# Fitting a minibinder to an Hpt domain

How can a small protein grip a surface that is crowded with charge in one place and offers only short side chains in another? This is the problem posed by a helical face of an Hpt domain-containing protein from Tropicimonas isoalkanivorans, where arginines and aspartates lie beside a patch of alanines and threonines.

Target sequence: MTVSAILSLKYSDSIGLDADVLEALYDQLGPFSADTIVSGAVEELAVRLSDIAPLYRAGRMTDLARLAQSMVAISTQIGLRTLARVAEDVCHCATAEDGTALAATLCRLERIGDRSLTAIWDLQDITV

Starting minibinder, 63 residues: SSEENYELAEKVILELIEESTDPKTIKNLKGLLSWLRSRYKEGDIFTEEDVKDVSQAAYGAVQ

This is the structural model for those sequences.
Amino acid sequence: MTVSAILSLKYSDSIGLDADVLEALYDQLGPFSADTIVSGAVEELAVRLSDIAPLYRAGRMTDLARLAQSMVAISTQIGLRTLARVAEDVCHCATAEDGTALAATLCRLERIGDRSLTAIWDLQDITV
Amino acid sequence: SSEENYELAEKVILELIEESTDPKTIKNLKGLLSWLRSRYKEGDIFTEEDVKDVSQAAYGAVQ
């Protein structure tokens, strides 16, 4: 068992990382291409996380739901299972216009998002 | 524990529902309760930070 595999197991407990998804990317594409895809996904998630508060403050629920849906897709691509589920909740709450539940799950999305991006960045530094 | 955190959050919501007389407030609190119970059924891990977020949302609905 490699140091990389040990750290993946550690992070899977804290952010719900699906190590099998990441492993499959690296096996199928090789480390160079897989790193590029993972880095691109992380960058796209970071941009979307920064757009959450402005859309919420503007009351733009349809745009918030679309933003959250795109985060589900990107998170799933790189195995961020918990982030994908919390983003799905935001999408459902915004679509249903459930402002009370939305307020709760947006806080969770930002917290889990920041935690997840940090964990992936740490894994890339170790595996590179 | 996550189980204790769910129980705390649920208690806050249920107490506010019981104290409320405004139908809009009750509807919003029931939506939050339904969401909380859905997270529990799906096995989502709740932290103390999650309890604070739920409590803040619940109290916001009362105002």

All structures and outcomes here are computed predictions, and no binding has been measured. Each variant is compared with the parent sequence, the best design up to that point, and every mutation is in the binder.

## Helix 2 and the target face

Leu32Val likely makes the binder far looser than the parent sequence. Leu32, in helix 2, rests against target Thr100 and Ala101, whereas the valine variant cannot be placed reliably on the target. Valine is shorter and less suited to helices, and either property could be responsible.

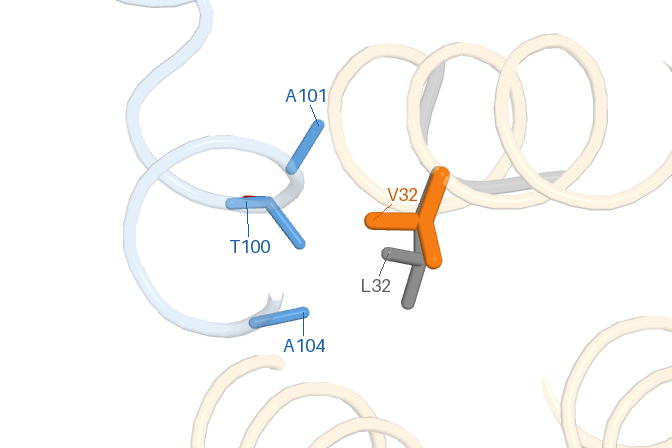
Leu32Val, laid onto the parent's pose near target Thr100, Ala101 and Ala104, with the old side chain gray, the new one orange and target residues blue. These views use one predicted model apiece and draw its polar contacts as dashes; the text goes by what most predictions agree on, which may be fewer bonds.

For the Arg39Asn variant, predicted binding is much worse. Arg39, also in helix 2, forms a salt bridge with target Asp89 but lies near the like charge of target Arg85. Asparagine can neither form that bridge nor match arginine's reach, and no dependable complex emerges.

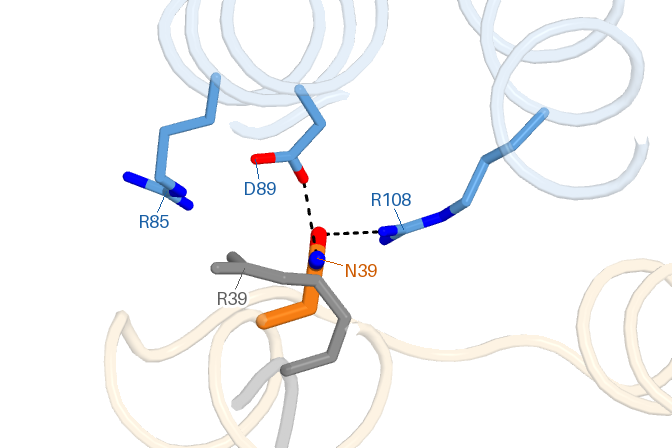
Arg39Asn beside target Arg85, Asp89 and Arg108.

For Asn28Trp, the computed call is far worse. Asn28 of helix 2 only grazes target Thr100, yet tryptophan leaves the binding arrangement uncertain. There may be little room here for a large ring.

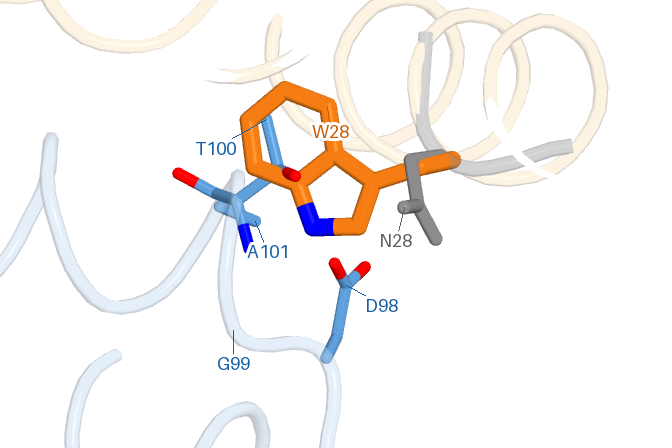
Asn28Trp, laid onto the parent's pose, with target Asp98, Gly99, Thr100 and Ala101.

## Helix 3 and the alanine-threonine patch

Introducing Asp53Asn sharply decreases predicted affinity. Asp53, in helix 3, touches target Cys107 and pairs with Arg111. Asparagine has almost the same shape but gives no convincing complex, which suggests that the negative charge matters.

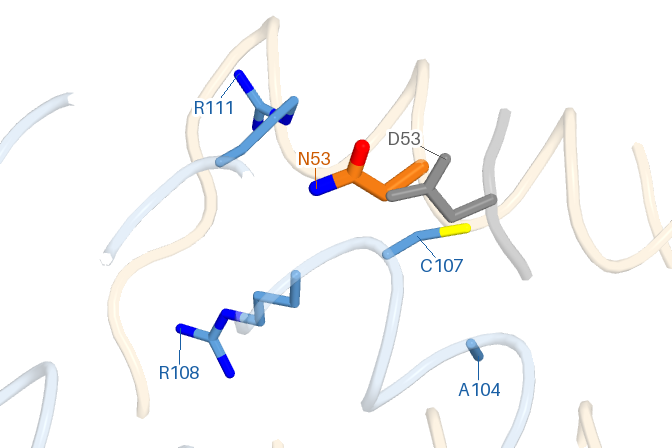
Asp53Asn with target Ala104, Cys107, Arg108 and Arg111.

Under Ala57Tyr, the interface is expected to become much weaker. The methyl group of Ala57, in helix 3, sits against target Thr100 and Ala104. The variant's placement is unresolved, perhaps because a phenol ring holds apart helices that small side chains allow to meet.

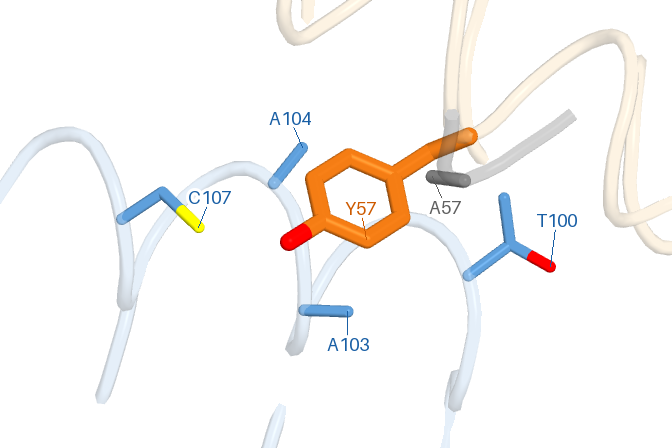
Ala57Tyr facing target Thr100, Ala103, Ala104 and Cys107.

The Asn28Gln variant is predicted to leave the binder less able to bind. Glutamine keeps the amide that brushes target Thr100 and adds just a methylene, yet the binder's position becomes doubtful. The penalty is milder than with tryptophan, consistent with limited space.

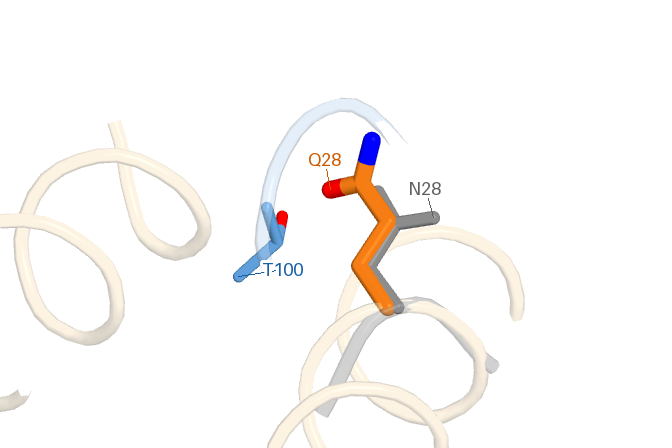
Asn28Gln next to target Thr100.

## The loop and the surroundings of target Arg108

Phe46Trp is expected to make a far looser binder. Phe46, in the loop between helices 2 and 3, lies against target Arg108. Tryptophan often stacks well on arginine, so this contact does not explain the loss, and there is no trustworthy new structure to inspect.

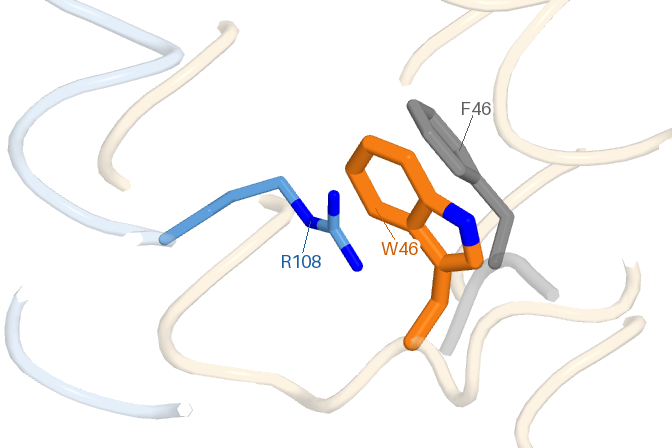
Phe46Trp beside target Arg108.

For the variant combining Leu32Trp and Asp50Gln, modelled binding is much worse. Leu32 meets target Thr100 and Ala101, while Asp50 of helix 3 forms salt bridges with target Arg108 and Arg111. No clear binding mode remains, and added bulk, lost charge or both could be to blame.

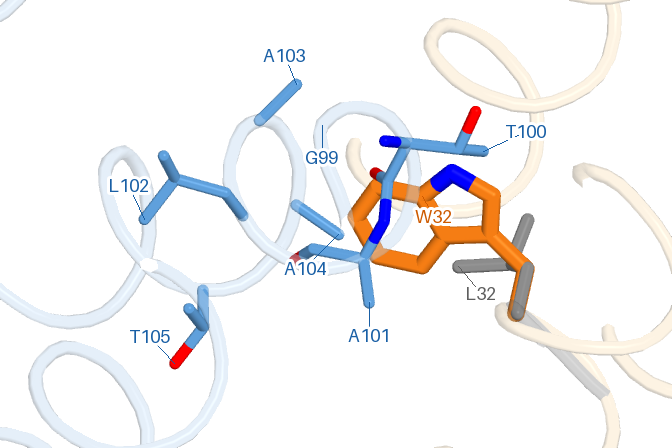
Leu32Trp, laid onto the parent's pose, with target residues Gly99 through Thr105.

For Arg39Leu, the computed call is better. Leucine gives up the salt bridge to target Asp89, removes the positive charge near Arg85 and packs against Arg108. Elsewhere, binder Trp35 now meets target Asp89, binder Glu42 touches target Arg85, and the backbone of binder Ile45 hydrogen-bonds to target Arg108, which loses its contact with binder Phe46.

Asparagine also removes the charge at position 39 and fares badly, so relief of repulsion seems insufficient. Leucine's nonpolar packing or its preference for helices probably contributes. Arg39Leu is carried forward.

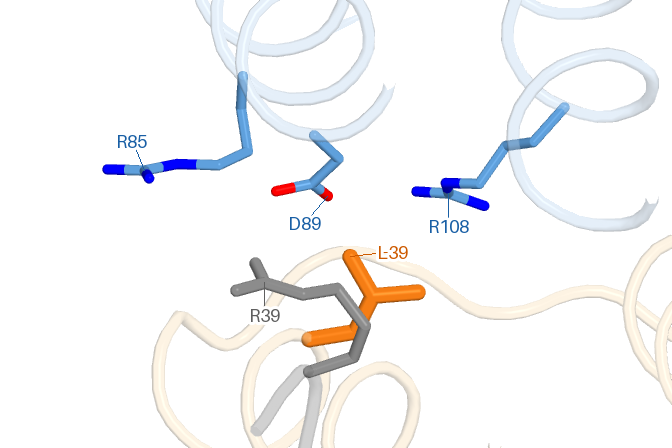
Arg39Leu among target Arg85, Asp89 and Arg108.

Introducing Asp44Glu increases predicted affinity. This loop residue keeps its salt bridge to target Arg108 and adds another to Arg81, plausibly because glutamate carries the same charge farther. Binder Ser38 gains a hydrogen bond to target Arg85, while binder Glu42 stops packing against that arginine and binder Glu49 loses its bridge to target Arg115. Asp44Glu joins the parent sequence.

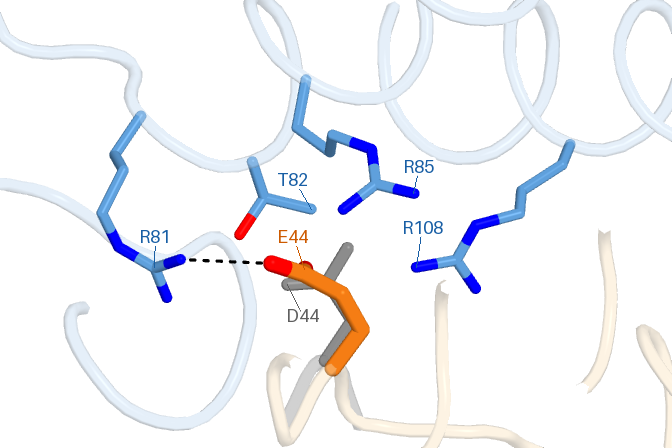
Asp44Glu with target Arg81, Thr82, Arg85 and Arg108.

Under Ser38Asn and Glu44Tyr together, the modelled interface becomes much weaker. In the parent sequence, Ser38 hydrogen-bonds to target Arg85, and Glu44 pairs with target Arg81 and Arg108. The variant finds no settled position. Losing the carboxylate is a plausible cause, but the mutations cannot be judged separately.

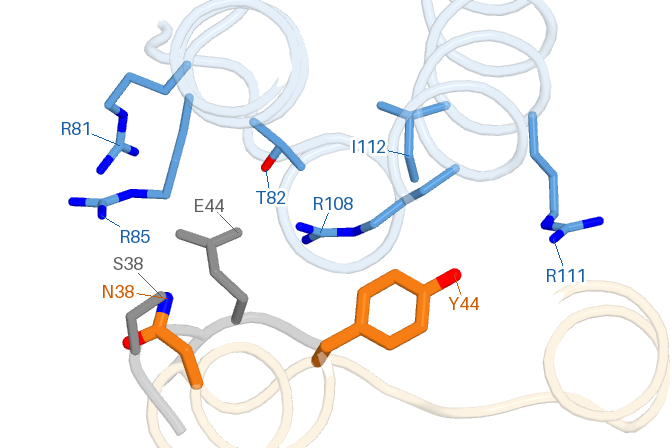
Ser38Asn and Glu44Tyr with target residues including Arg81, Arg85, Arg108 and Arg111.

The Trp35Lys variant is predicted to leave the binder far less able to bind. From helix 2, Trp35 hydrogen-bonds to target Asp89 and spreads across Asp89, Ala104, Thr105 and Arg108. With lysine, the complex is ill-defined. A flexible cation probably cannot replace the broad indole ring, especially beside an arginine.

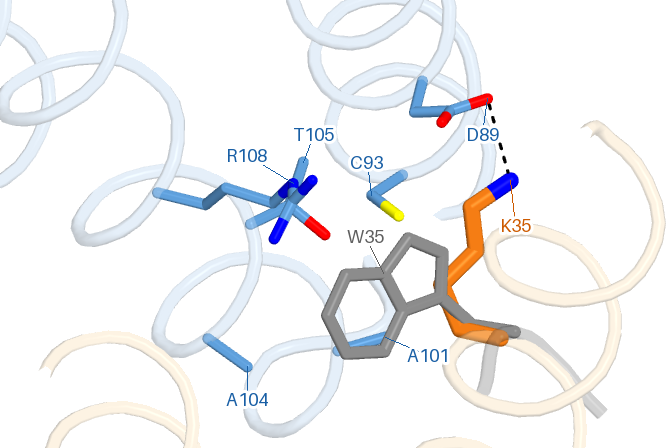
Trp35Lys with target residues including Asp89, Ala104, Thr105 and Arg108.

## Helix 3 and target Arg111

Glu49Arg likely makes the binder neither tighter nor looser. Both side chains lean from helix 3 against target Arg111, although arginine brings like charges together. The retained packing may matter more here than charge does. The parent sequence keeps Glu49.

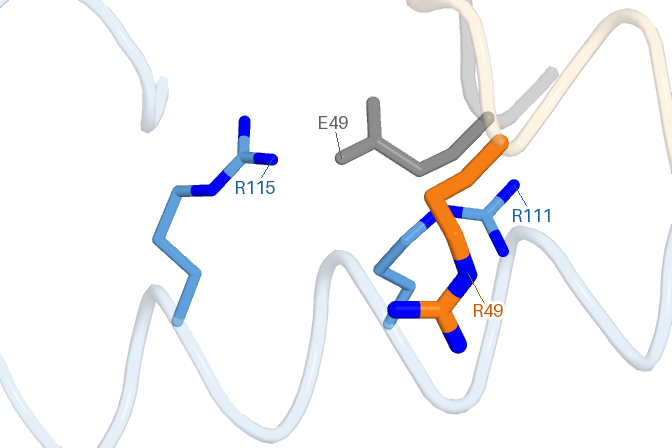
Glu49Arg near target Arg111 and Arg115.

For the Asp53Arg variant, predicted binding is much worse. A long cation replaces the aspartate that contacts target Cys107 and pairs with Arg111, and the binder can no longer be positioned with confidence. Together with Asp53Asn, this suggests a need for negative charge at position 53, even though position 49 tolerates reversal beside the same arginine.

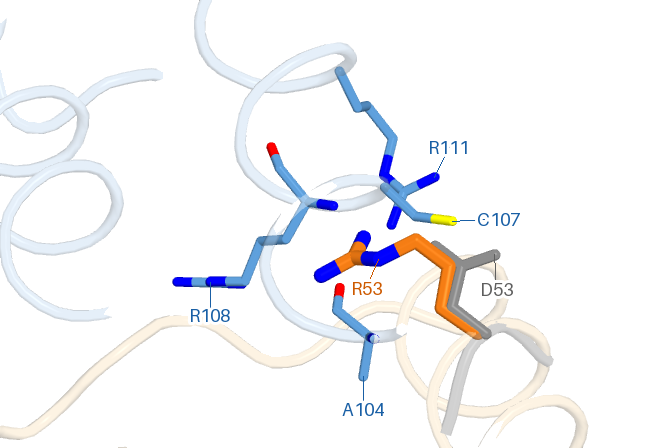
Asp53Arg, laid onto the parent's pose, with target Ala104, Cys107, Arg108 and Arg111.

## Along helix 2

For Leu32Met with Glu49Gln, the computed call is worse. Methionine still touches target Thr100 and Ala101, and glutamine still touches target Arg111, so the local contacts do not explain the decline. Binder Glu44 loses its salt bridge to target Arg108, which may contribute but cannot be assigned to either mutation.

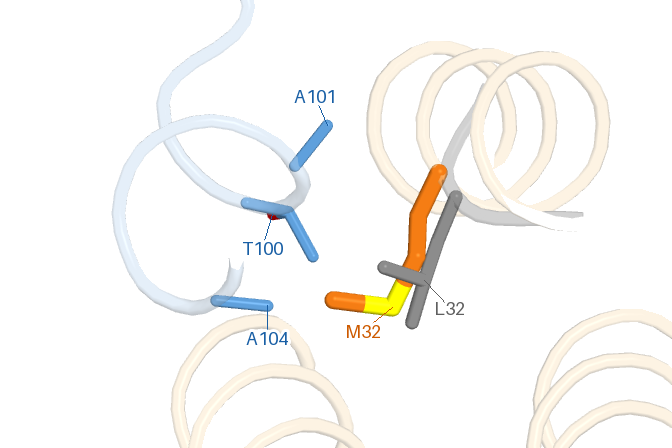
Leu32Met against target Thr100, Ala101 and Ala104.

Introducing Asn28Gly and Glu42Arg increases predicted affinity. Gly28 lightly touches target Asp98 as well as Thr100, and position 42 in helix 2 switches its salt bridge from target Arg85 to Asp89. Binder Glu49 gains a backbone hydrogen bond with target Arg111, and binder Ala57 regains contact with target Ala104. The links from binder Ser38 to target Arg85 and from binder Glu44 to target Arg81 are lost.

Glycine fits the idea that position 28 is cramped, while Arg42 gives target Asp89 a positive partner again. Either or both may help, and both are kept.

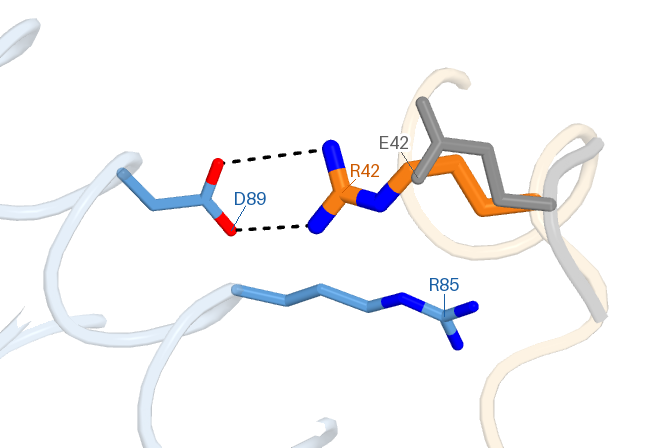
Glu42Arg with target Arg85 and Asp89.

## The interface as a whole

The best design carries Asn28Gly, Arg39Leu, Glu42Arg and Asp44Glu. It is predicted to bind far better than the starting design, and its interface is modelled with confidence.

Final sequence: SSEENYELAEKVILELIEESTDPKTIKGLKGLLSWLRSLYKRGEIFTEEDVKDVSQAAYGAVQ

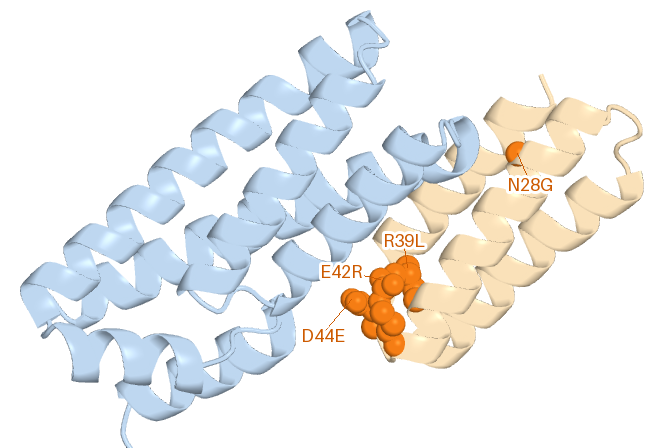
The final complex, with the target pale blue, the binder pale orange and side chains that differ from the start as orange spheres.

The predictions favor a binder with a nonpolar center: a broad aromatic ring at Trp35, Leu39 against target Arg108, Leu32 against target Thr100 and a small Ala57 against target Ala104. Around this center, they favor charges matched to their partners. Binder Glu44 pairs with target Arg85 and Arg108, Asp50 with target Arg108 and Arg111, Asp53 with target Arg111, and Arg42 with target Asp89. Single mutations support the longer acid at 44 and the negative charge at 53, while the evidence for Asp50, Arg42 and Gly28 comes from paired mutations. Position 49 appears tolerant of either charge.

The predictions argue against adding bulk at binder positions 28, 46 and 57, shortening Leu32 to valine, placing asparagine at 39, exchanging Trp35 for lysine, and neutralizing or reversing Asp53.